How does a small protein grip a helical surface where oily side chains, which favor burial, lie beside charged ones, which need water or a polar partner? That is the problem posed by this site on the lichenan-specific phosphotransferase enzyme IIA component from Clostridium. All structures here are models, so every effect on binding is computed rather than measured.

The target sequence: MEEIIMNLIMYSGEARSYAMEAMQAAKDGKIDEARELLGKATAQLTEAHHSQTKLIQGEAAGNKTEVSLLLVHAQDHLMTTMTLKDIAAEIIDIREQLLNK

The starting binder, 69 residues in three helices: SIRFYEVMRIFKKKGKEGLKSDSLEEKEEIVEELKKLLEEFKKDPDATEEPKEYVQEQFDIIAYFILKQ

Substitutions are always in the binder, and each mutant is built on and compared with the working design, the best so far.

Binder R3 forms a salt bridge with target E21, and E57 hydrogen-bonds to target H73. How does a mutant with R3K and E57L compare with the start?

Prediction: It probably underperforms, and has no reliable docked structure. Lysine keeps the charge with less reach, while leucine cannot hydrogen-bond, so either could be responsible.

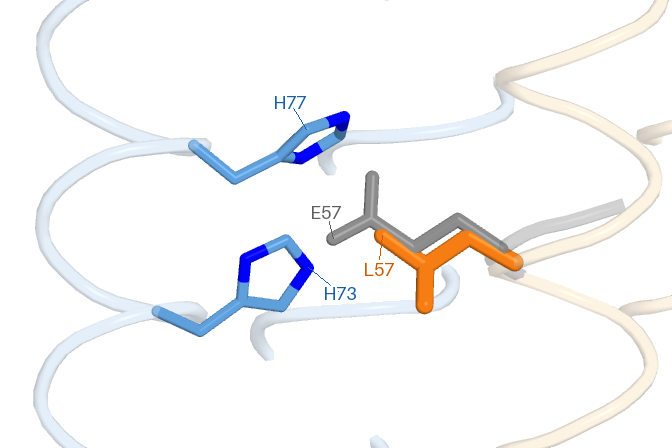
E57L near target H73 and H77, with the old side chain gray, the new one orange and target residues blue. Here and below, any dashes link polar atoms that lie close in one sampled model; only those that persist from model to model count as bonds in the text.

Binder Y5 lies against target S17, Y18, E21 and L37, while K16 touches and hydrogen-bonds to target Y11. Are Y5S and K16L together an improvement?

Prediction: Yes, and both enter the working design. S5 still touches target Y18 and now hydrogen-bonds to E21, while L16 meets target M10. A small hydroxyl may suit the acidic neighbor better than a bulky ring does.

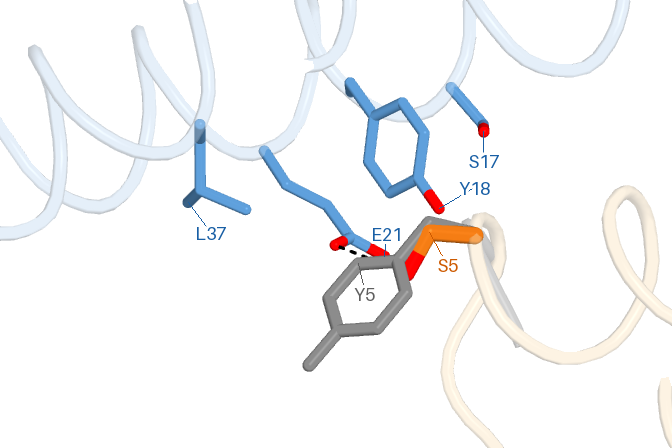
Y5S with target S17, Y18, E21 and L37.

Binder Q58 hydrogen-bonds to the backbone of target I9, and F65 rests on target E2, I5, M6 and L70. What do Q58L and F65L do to affinity?

Prediction: They raise it, and both are kept. L58 meets target I9 and M10, L65 retains all the old partners but I5, and binder L16 shifts from M10 to M6. Leucines plausibly fit this oily patch more comfortably.

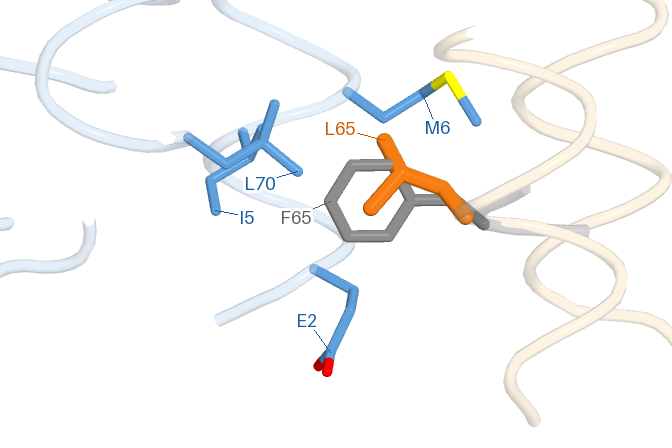
F65L with target E2, I5, M6 and L70.

Binder L16 now touches target M6, and P51 grazes target M20. How do L16K and P51T fare?

Prediction: They probably match the working design, which stays. K16 recovers its hydrogen bond to target Y11, and T51 makes no lasting contact. Position 16 seems to accept either residue, hinting that Y5S supplied the earlier gain.

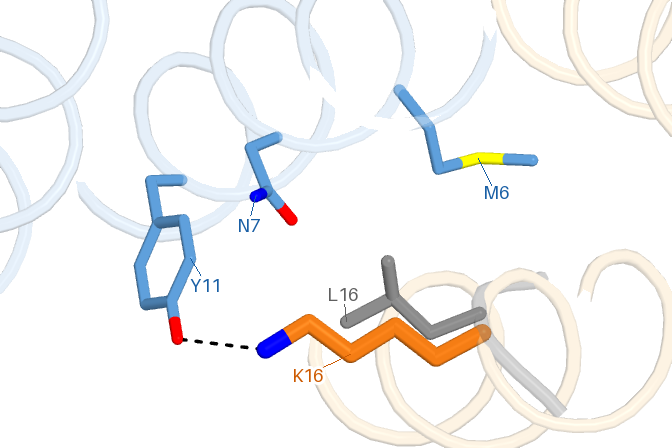
L16K with target M6, N7 and Y11.

Binder K12 lies along target M10 and Y11, pairs with E14 and hydrogen-bonds to Q44. Binder Y54 covers target G13, R16 and H77. Is the K12L, Y54S mutant an improvement?

Prediction: No, it is a large step backward, with no dependable placement. Leucine lacks lysine's charged tip and serine lacks tyrosine's broad ring, and either loss could matter.

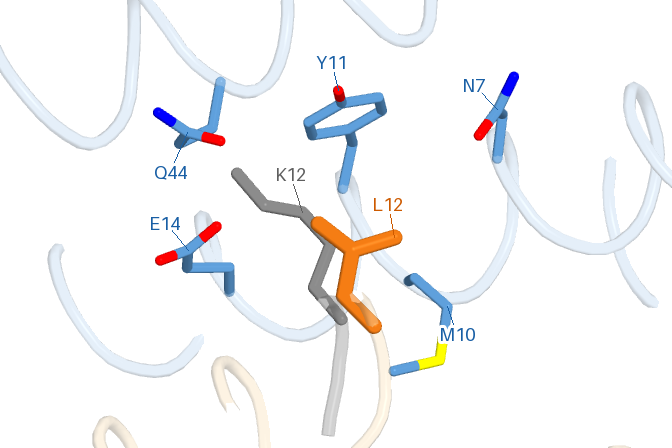
K12L with target N7, M10, Y11, E14 and Q44.

Binder G15 just brushes target M6, and L19 sits against target E2, E3 and M6. What happens to affinity with G15L and L19K?

Prediction: It falls sharply, and the complex cannot be modeled with confidence. Leucine may crowd the space that glycine leaves, or lysine may sit poorly on methionine despite the nearby acids.

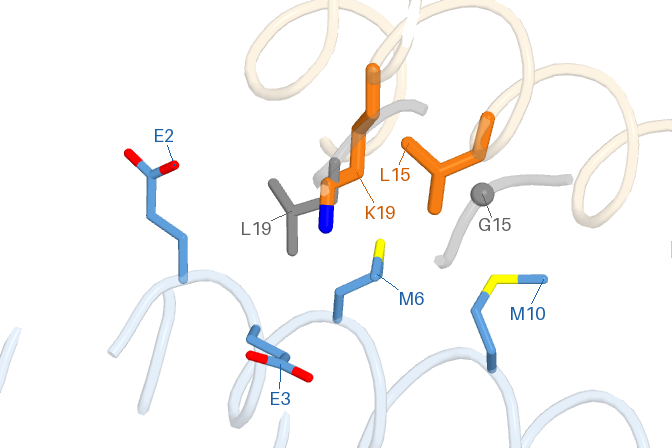
G15L and L19K with target E2, E3, M6 and M10.

Binder L16 touches target M6, and L65 touches target E2, M6 and L70. How does restoring both starting residues, through L16K and L65F, compare?

Prediction: It probably underperforms. K16 returns to target Y11 and F65 regains target I5, but other contacts vanish, including a salt bridge from binder K20 to target E3. Because L16K was tolerated before, the ring at 65 is the likelier cause.

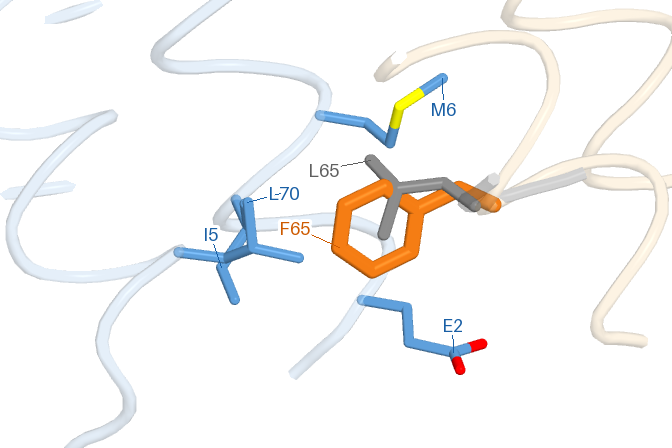
L65F with target E2, I5, M6 and L70.

Binder F11 skims target M10, and L58 contacts target I9 and M10. Do F11W and L58F make an improvement?

Prediction: No, they are a major setback. W11 still only skims target M10, while F58 keeps I9 and trades M10 for G13 and H77. Either larger side chain may hinder close seating of the helices.

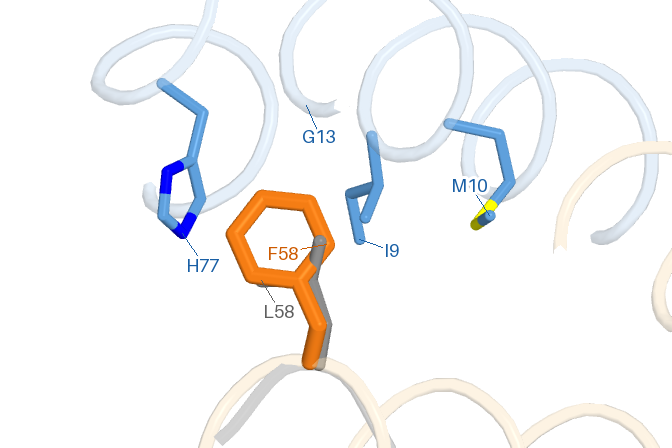
L58F with target I9, M10, G13 and H77.

Binder K12 reaches target M10, Y11, E14 and Q44, while Q69 hardly meets target E2. What do K12M and Q69N do to affinity?

Prediction: They lower it greatly, leaving no trustworthy binding arrangement. Methionine is long like lysine but uncharged. With Q69 so peripheral, losing the lysine's salt bridge and hydrogen bond is the more plausible explanation.

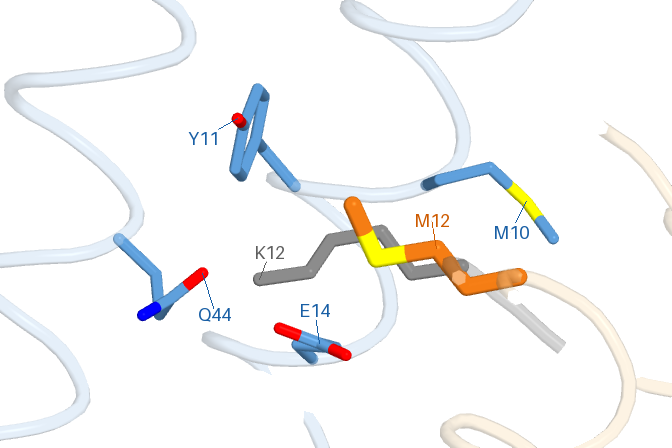
K12M with target M10, Y11, E14 and Q44.

Binder I62 presses against target M6 and M10. How does I62A alone compare with the working design?

Prediction: It probably outperforms it, and is carried forward. A62 keeps only target M6, and binder L58 loses M10. However, binder F11 settles onto M10, L65 onto I5 and I66 onto M6. Removing a branched side chain apparently lets its neighbors come closer.

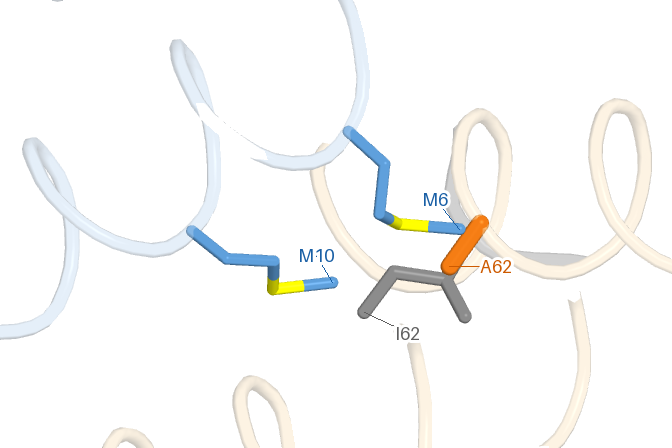
I62A with target M6 and M10.

Binder Y54 covers target G13, R16 and H77, and also hydrogen-bonds to H77. Is Y54F an improvement?

Prediction: No, it is on par, so tyrosine stays. F54 touches the same three residues without the hydrogen bond, suggesting that the hydroxyl adds little.

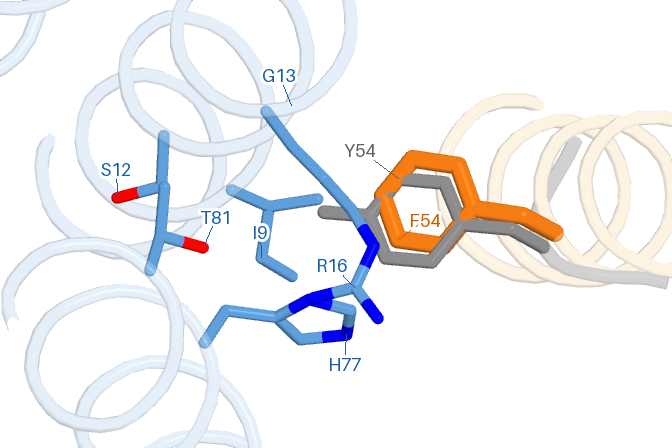
Y54F with target I9, S12, G13, R16, H77 and T81.

Binder T48 sits in a loop with no persistent target contact. What does T48S do to affinity?

Prediction: It leaves it about unchanged, and is not kept. Serine also stays clear of the target, so the missing methyl group presumably goes unnoticed.

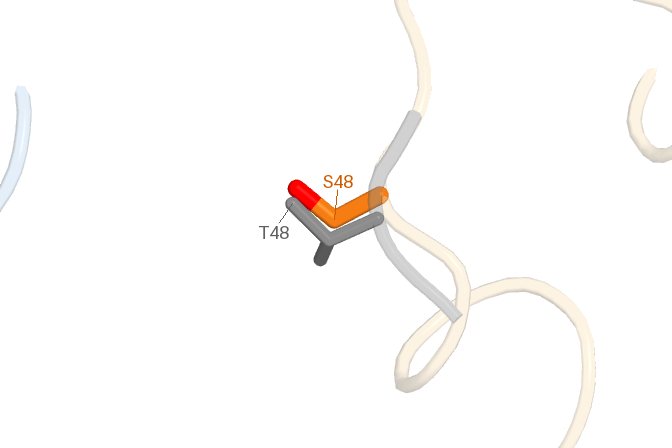
T48S, with no target residue near enough to draw.

Binder L34, in the second helix, also has no regular contact with the target. How does L34M fare?

Prediction: It probably matches the working design, which stands. M34 just reaches target M10, apparently too lightly to help.

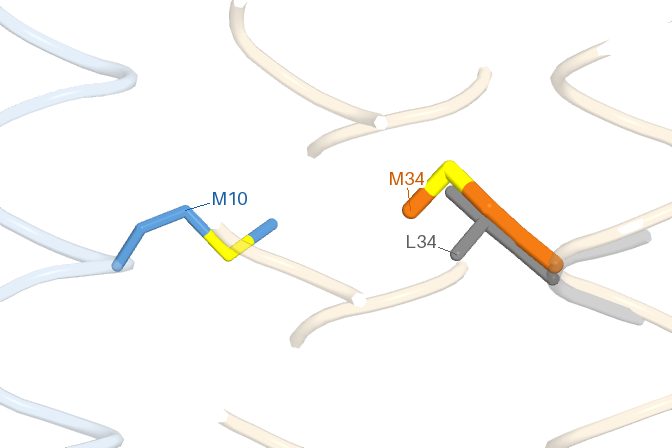
L34M with target M10.

Binder K42 lies outside the interface, and P51 grazes target M20. Is the K42L, P51D mutant an improvement?

Prediction: No, it is roughly level, and neither is adopted. L42 stays outside and D51 still grazes target M20. Binder L58 regains target M10 while E50 loses its salt bridge to target R16, so the changes may offset each other or simply be minor.

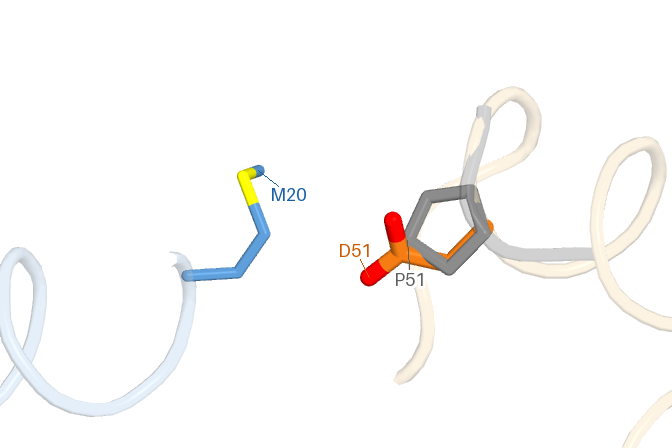
P51D with target M20.

Binder F4 rests on target S17 and M20, with a backbone hydrogen bond to E21, and Y54 lies over target G13, R16 and H77. What do F4K and Y54Q do to affinity?

Prediction: They lower it. K4 keeps only target S17, and Q54 makes faint contact with target R16 and H77. Flexible polar chains seem poor replacements for flat rings, though the two effects cannot be separated.

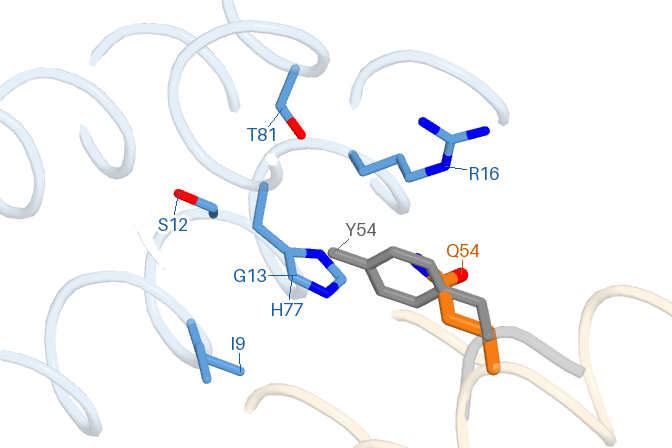
Y54Q with target I9, S12, G13, R16, H77 and T81.

Binder G15 brushes target M6, and Y54 touches target G13, R16 and H77. How do G15L and Y54F compare with the working design?

Prediction: They probably underperform by a wide margin. L15 meets target M6 and M10, and F54 exchanges target R16 for I9. Farther along, binder R3 loses target E21 and F4 loses M20. Since Y54F alone was neutral, G15L is the likely cause, perhaps by wedging the helix out of position.

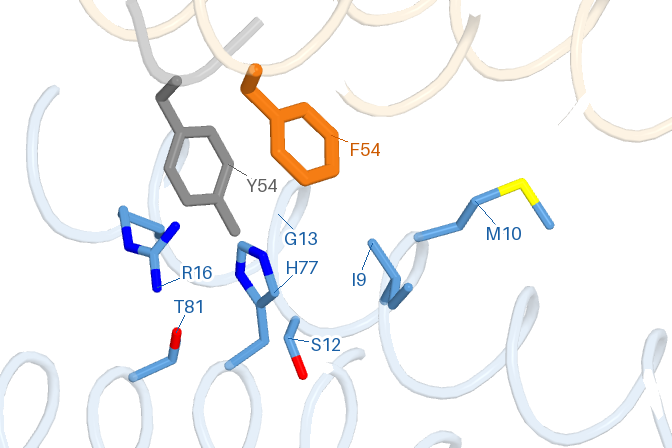
Y54F with target I9, M10, S12, G13, R16, H77 and T81.

The best design overall carries Y5S, K16L, Q58L, I62A and F65L. It has a confidently modeled interface and is predicted to bind far better than the start.

Its sequence: SIRFSEVMRIFKKKGLEGLKSDSLEEKEEIVEELKKLLEEFKKDPDATEEPKEYVQELFDIAAYLILKQ

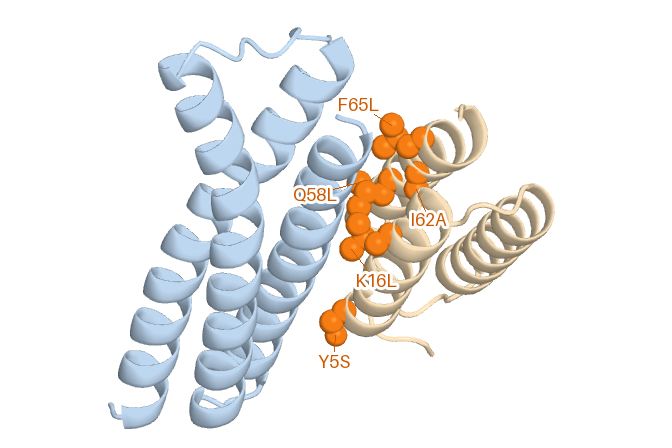
The final complex, with the target pale blue, the binder pale orange and side chains that differ from the start as orange spheres.

What, then, does this target want? The predictions favor a close fit of the binder's first and third helices over the oily patch of target I5, M6, I9, M10 and L70. That means glycine at binder position 15, alanine at 62 and probably leucine at 65, supported by the nonpolar F11, L19, I61 and I66. Leucine at 58 arrives with a gain, but has no steady contact in the final model.

Around that patch, the predictions favor lysine at binder position 12 for target E14 and Q44, and tyrosine or phenylalanine at 54 over target G13, R16 and H77. More tentatively, they favor R3, F4 and a small polar residue at 5 near target E21, and E57 beside target H73. Binder positions 16, 34, 42, 48 and 51 appear tolerant of the substitutions tried. The changes to avoid are removing the charge at 12, replacing the rings at 4 and 54 together with polar chains, and adding bulk over the target's M6 and M10, where extra contacts can come with weaker predicted binding.